Student: Which surface does the binder cover? The target is a MoaD/ThiS family protein from Aminivibrio, possibly just one domain of it, and the binder is a 71-residue minibinder.

Target: MQYTVRFFGVLAMNLGVTSGEAVVLELPENPVYGDVLDGIRERFAGHIPPSMWDEEAGCLHRGILAFGADGKFLARNRDLPLPGGGEVRFHLPLSGG

Starting binder: SEELREVRFIIGAFIYGVVPNDSYESVDDVFKALNKLKPGTKEKIKRTAKNYVRKNYPDKAEEASKLIDEL

The predicted pose of the binder on its target:
Amino acid sequence: MQYTVRFFGVLAMNLGVTSGEAVVLELPENPVYGDVLDGIRERFAGHIPPSMWDEEAGCLHRGILAFGADGKFLARNRDLPLPGGGEVRFHLPLSGG
Amino acid sequence: SEELREVRFIIGAFIYGVVPNDSYESVDDVFKALNKLKPGTKEKIKRTAKNYVRKNYPDKAEEASKLIDEL
Repeated sequence: MQYTVRFFGVLAMNLGVTSGEAVVLELPENPVYGDVLDGIRERFAGHIPPSMWDEEAGCLHRGILAFGADGKFLARNRDLPLPGGGEVRFHLPLSGG
Repeated sequence: SEELREVRFIIGAFIYGVVPNDSYESVDDVFKALNKLKPGTKEKIKRTAKNYVRKNYPDKAEEASKLIDEL
């Protein structure tokens, strides 16, 4: 199935996309957050700076803020259900978390 | 509106970076936390947020300034 993610600010620049641009992922049916994370890793293979990814957690770096269109934050847990509104947004707060 | 929501999320993510807390469940919690700060600190963060949006999202700067003034 198709699912939308958006990257803002320096994250977008690091991935070679426009800030706020819709990035469409192809995911399994009934996806969870881990499927989104895997889709990002696959879509941007070779362009993800090592500092953006946490290999031990299988997630983006803990300084990256993720939330849905409803404004609810996604913890760094691969098993989470996806948020309402059909997308996930990613920011790197300027003070570096 | 969609534009207002987008501006609010950009501002909220910036403020989260200034006053981070792992217990926040949403962007709304970030704005609530801002309101608990001393008035001088709150005003400094609001001014810094306006400058951030003006520099990084100039097409949204006017709408952002209006939203920040209402915080």

Tutor: It covers a largely nonpolar patch of strands and loops. The binder's first helix lies across the target's L65, F67, R89, H91 and P93, while the following loop and second helix meet the target's G71 and F73. Every structure and binding effect here is computed, not measured.

Student: Taking the starting design as the parent, how would binding shift with R5F, G17L and V27M?

Tutor: It would likely weaken sharply. In the parent, R5 sits near the target's like-charged R89, G17 grazes its P93, and V27 rests on its F67, G71 and F73, with a backbone hydrogen bond to G71. The mutant has no reliable pose. All three substitutions could upset the fit, so none can be singled out.

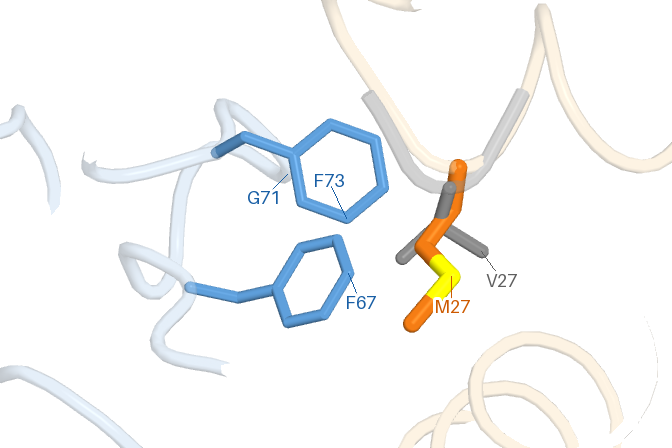
V27M beside the target's F67, G71 and F73, with the old side chain gray, the new one orange and target residues blue. Dashes in these pictures mark polar contacts in a single prediction; the text counts only contacts that most of the models share.

Student: True or false: Y16V, E25D and V27M would boost affinity.

Tutor: False; predicted affinity falls steeply, and the placement becomes uncertain. The parent's Y16, in the first helix, spans the target's L65, F73 and P93, which valine is probably too short to do. The binder's loop residue E25 bonds to the target's F73 backbone to backbone, something aspartate could in principle preserve.

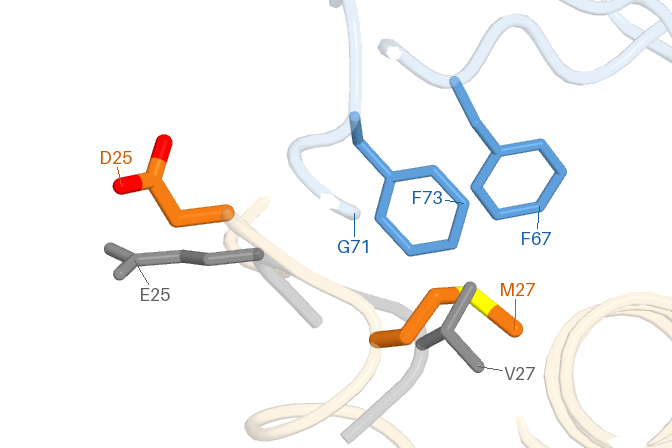
V27M and E25D with the target's F67, G71 and F73.

Student: Does G17F alone bind less or more avidly than the parent?

Tutor: Far less avidly, by prediction. Where glycine only brushed the target's P93, phenylalanine packs against P93 and L94. The binder's E6 and Y57 also gain contacts with the target's F8 and G9, respectively. Those gains don't explain the loss, though the ring may force a less favorable seating of the helix.

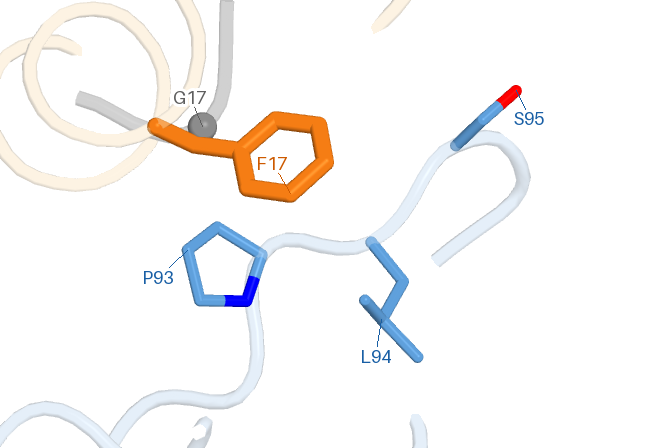
G17F with the target's P93, L94 and S95.

Student: What would F14W, Y16R and V27L do to binding?

Tutor: They would probably weaken it greatly, leaving no dependable pose. The parent's F14 lies on the target's L94, and tryptophan needs more room. Arginine brings a charge to the nonpolar patch under Y16, and leucine enlarges V27. Any of these could contribute.

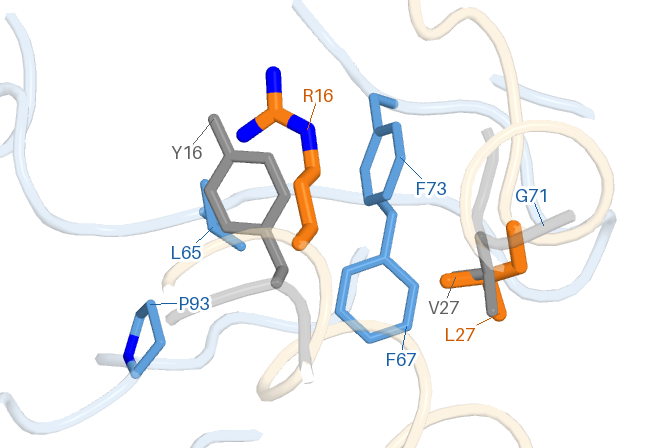
V27L and Y16R with the target's L65, F67, G71, F73 and P93.

Student: True or false: I10K would raise affinity.

Tutor: False; computed affinity drops heavily. I10, in the first helix, only skims the target's H91, yet lysine there leaves the binder without a convincing placement. This spot may be too sheltered from water to suit a charge.

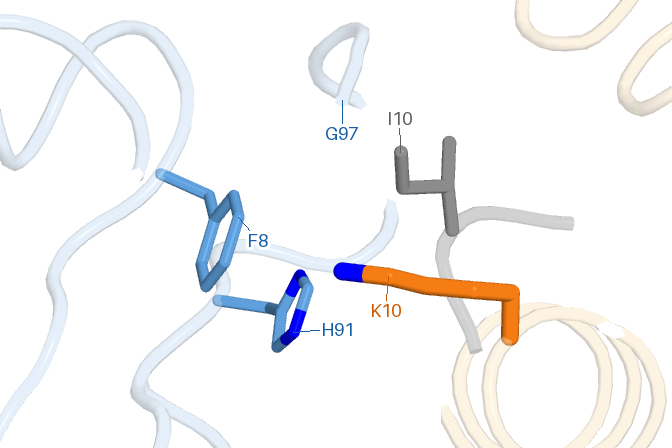
I10K with the target's F8, H91 and G97.

Student: Is R5K a weaker or a stronger binder?

Tutor: Much weaker, the model predicts, with no settled pose. Lysine retains the positive charge that R5 holds near the target's R89, so the contacts offer no explanation. A chemically conservative substitution is not necessarily harmless.

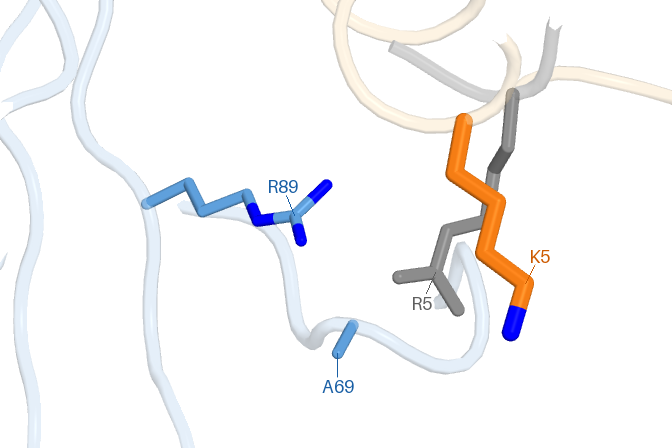
R5K with the target's A69 and R89.

Student: How would binding respond to E6F, G17Y and Y24M?

Tutor: It would likely decline a great deal. In the parent, E6 and G17 lightly touch the target's F8 and P93, respectively, and the loop residue Y24 leans on its F73. The mutant cannot be placed with confidence. Given G17F, the ring at binder position 17 is a suspect, but it is not isolated here.

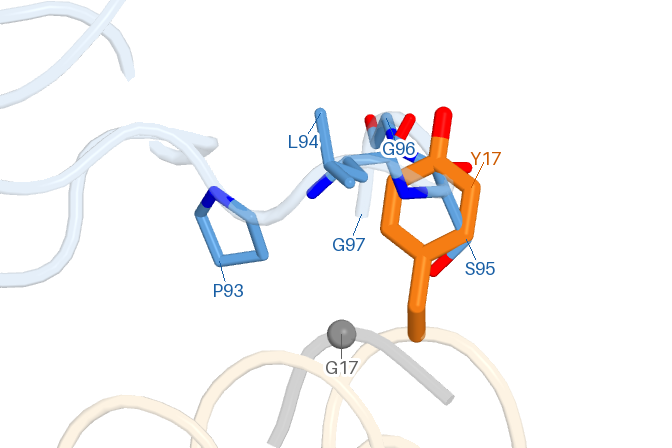
G17Y laid onto the parent's pose, with the target's P93, L94, S95, G96 and G97.

Student: True or false: E25Y, V27L and Y57E would improve affinity.

Tutor: False; affinity is predicted to plunge, and no clear pose emerges. The parent's E25 and V27 make the backbone bonds to the target's F73 and G71, and larger side chains might disturb that alignment. Glutamate also puts a charge where the binder's loop residue Y57 grazes the target's F8, G9 and S19.

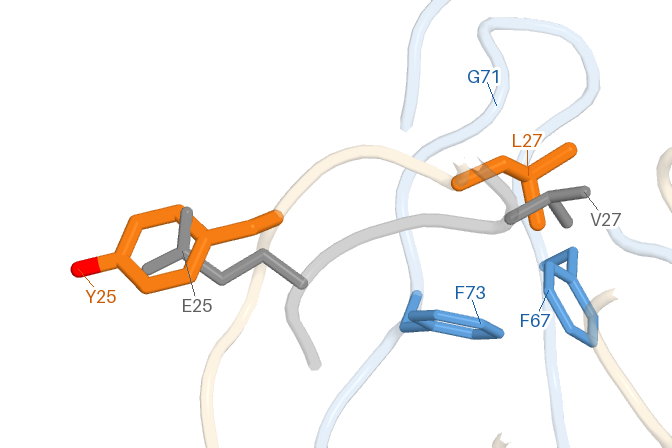
V27L and E25Y with the target's F67, G71 and F73.

Student: Does the mutant with E25L, V30Y and Y57D bind less or more avidly?

Tutor: Much less avidly in the model, again without a trustworthy pose. V30, in the second helix, packs against the target's F73, where tyrosine may not fit. But the binder also changes its backbone-bonding E25 and loses the Y57 ring, so the cause stays open.

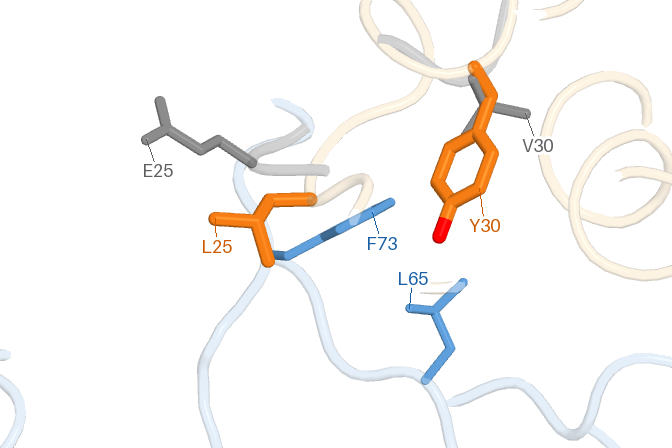
E25L and V30Y laid onto the parent's pose, with the target's L65 and F73.

Student: How would binding shift with I10L?

Tutor: It would probably strengthen. Isoleucine barely reached the target's H91, whereas leucine packs against its F8. Leucine is just as large and nonpolar but branches farther from the backbone, which plausibly helps it meet the ring and also suits a helix. This mutant becomes the parent.

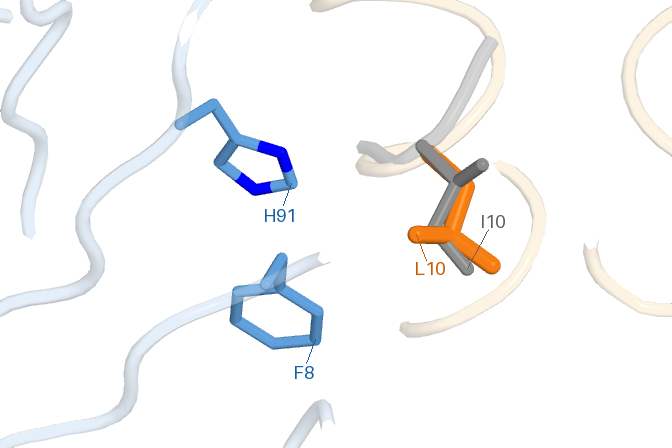
I10L with the target's F8 and H91.

Student: True or false: L10Y would increase affinity.

Tutor: False; expected affinity falls a long way. Leucine's contact with the target's F8 gives way to an uncertain pose. Together with the lysine and isoleucine results, this suggests a space that favors a medium-sized nonpolar side chain of the right shape.

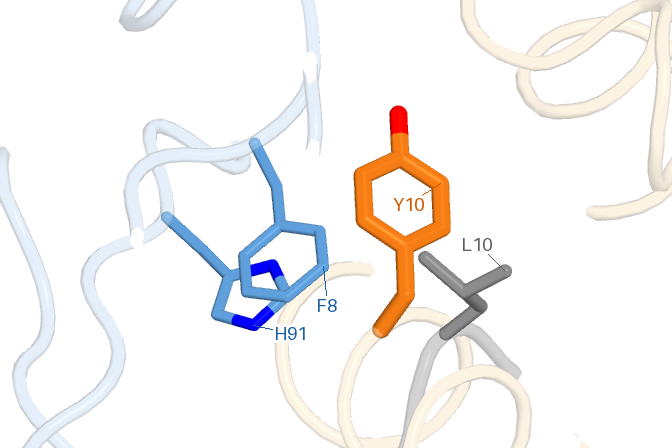
L10Y with the target's F8 and H91.

Student: With E6V, Y16N and V27I, is binding looser or tighter?

Tutor: Far looser, by prediction, with no reliable placement. In this parent, E6 forms a salt bridge with the target's R89, which valine cannot make. Small, polar asparagine seems a poor replacement for Y16 over the target's L65, F73 and P93, and isoleucine adds bulk at binder position 27. Their effects can't be separated.

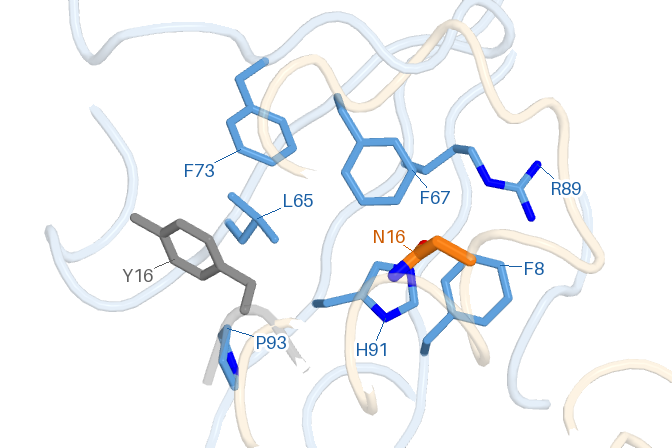
Y16N laid onto the parent's pose, with the target's F8, L65, F67, F73, R89, H91 and P93.

Student: What happens to binding with G17L, S26Y and V27L?

Tutor: It would likely weaken severely, and the pose becomes doubtful. The parent's G17 skims the target's P93 and L94, and its loop residue S26 skims the target's G71, K72 and F73, right beside the V27 backbone bond. All three side chains grow, so crowding is a reasonable guess.

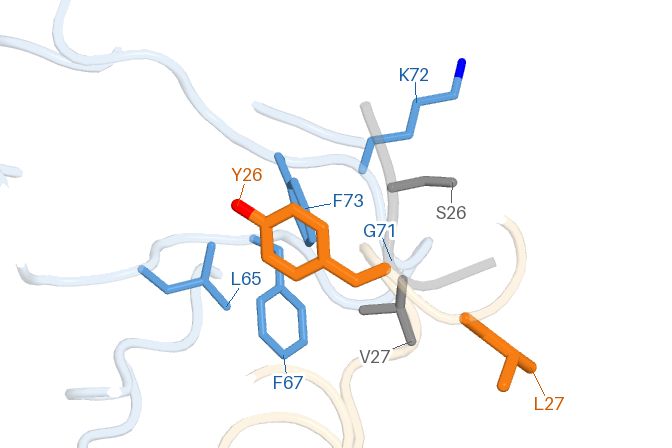
S26Y and V27L laid onto the parent's pose, with the target's L65, F67, G71, K72 and F73.

Student: True or false: E6K, Y16F and Y57F would boost affinity.

Tutor: False; modelled affinity drops sharply, with no convincing pose. Lysine replaces the E6 salt bridge partner with a charge that should repel the target's R89. Both binder tyrosines keep their rings and lose only a hydroxyl, so the charge reversal is the likeliest cause, though it is not tested alone.

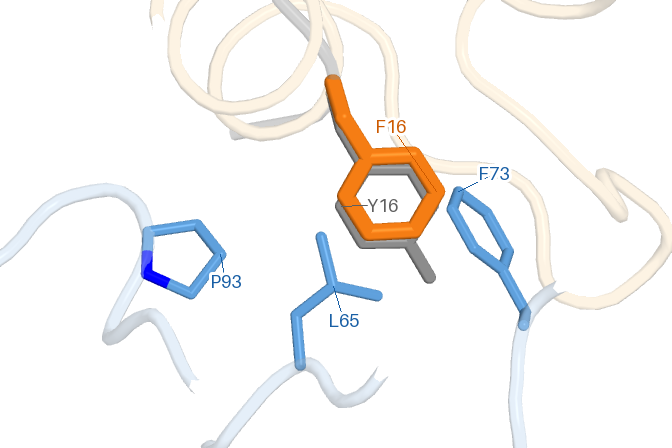
Y16F laid onto the parent's pose, with the target's L65, F73 and P93.

Student: Do G12A, Y24L and T48M give less or more avid binding?

Tutor: More avid, the model predicts, so all three carry into the new parent. Binder positions 12 and 48, in the first and third helices, make no steady target contact before or after. L24 only brushes the target's F73, where tyrosine packed, and the binder's V27 loses its F73 contact, while its Y57 gains a hydrogen bond to the target's S19. Alanine and methionine favor helices more than glycine and threonine do, so a steadier fold may help, but no single substitution earns the credit.

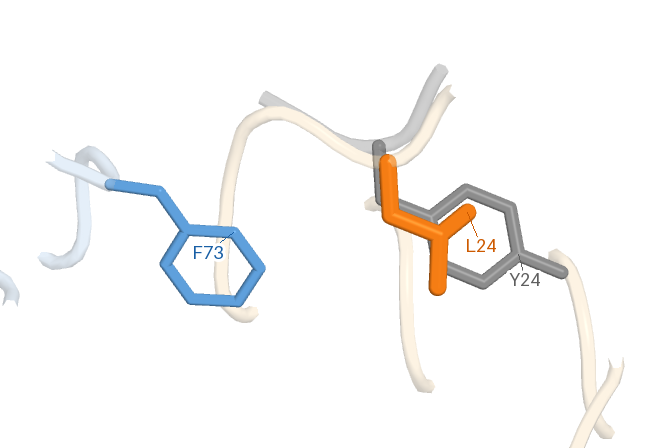
Y24L with the target's F73.

Student: How would binding change with S26F?

Tutor: It would probably weaken greatly. Serine sits lightly against the target's G71, K72 and F73, and phenylalanine leaves no dependable pose. A large ring may disrupt the binder's loop between its two backbone bonds to the target.

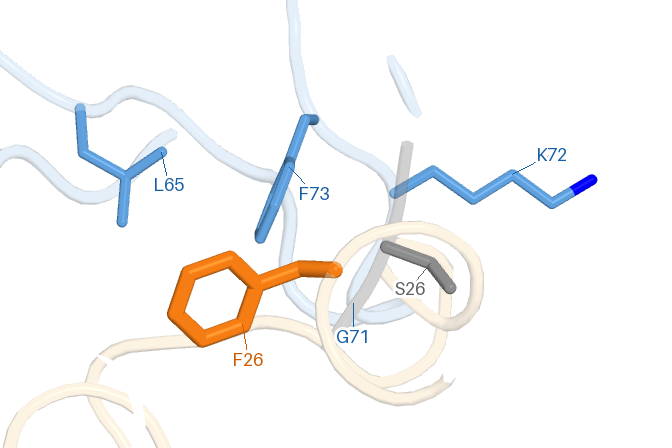
S26F laid onto the parent's pose, with the target's L65, G71, K72 and F73.

Student: Which design is best overall?

Tutor: The one carrying I10L, G12A, Y24L and T48M. It is predicted to bind better than the start, with a confidently modelled interface.

Final binder: SEELREVRFLIAAFIYGVVPNDSLESVDDVFKALNKLKPGTKEKIKRMAKNYVRKNYPDKAEEASKLIDEL

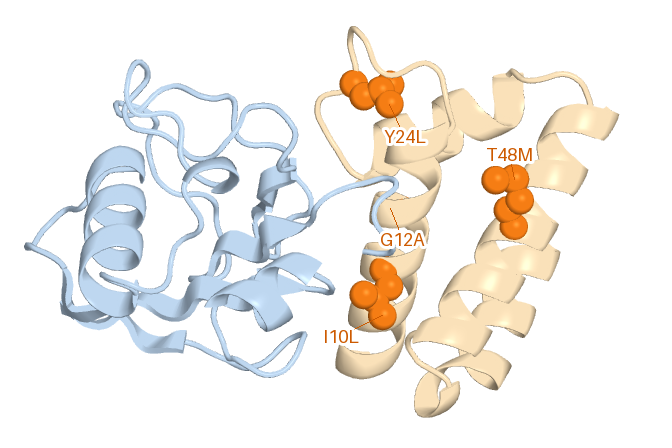
The final complex, with the target pale blue, the binder pale orange and side chains that differ from the start as orange spheres.

Student: What does this target want from a binder?

Tutor: The predictions favor a first helix with fitted nonpolar side chains: F9 on the target's F67, A69, G71 and R89, leucine at position 10 on its F8, small A13 on its H91, and aromatic Y16 across its L65, F73 and P93. The binder's acidic E6 pairs with the target's R89. Its E25 and V27 make backbone bonds to the target's F73 and G71, backed by compact valines at 27 and 30. Farther along, its Y52 lies on the target's G96 and G97, and its Y57 bonds to the target's S19. Of these positions, only 10 is varied alone, so the other preferences are inferred.

Single substitutions argue for keeping the binder's R5 and avoiding lysine or tyrosine at 10 and phenylalanine at 17 or 26. Every mutant that changes V27 or Y16 also fares badly, though always alongside other changes. Overall, the predictions favor matching the shape of this surface over adding bulk to it.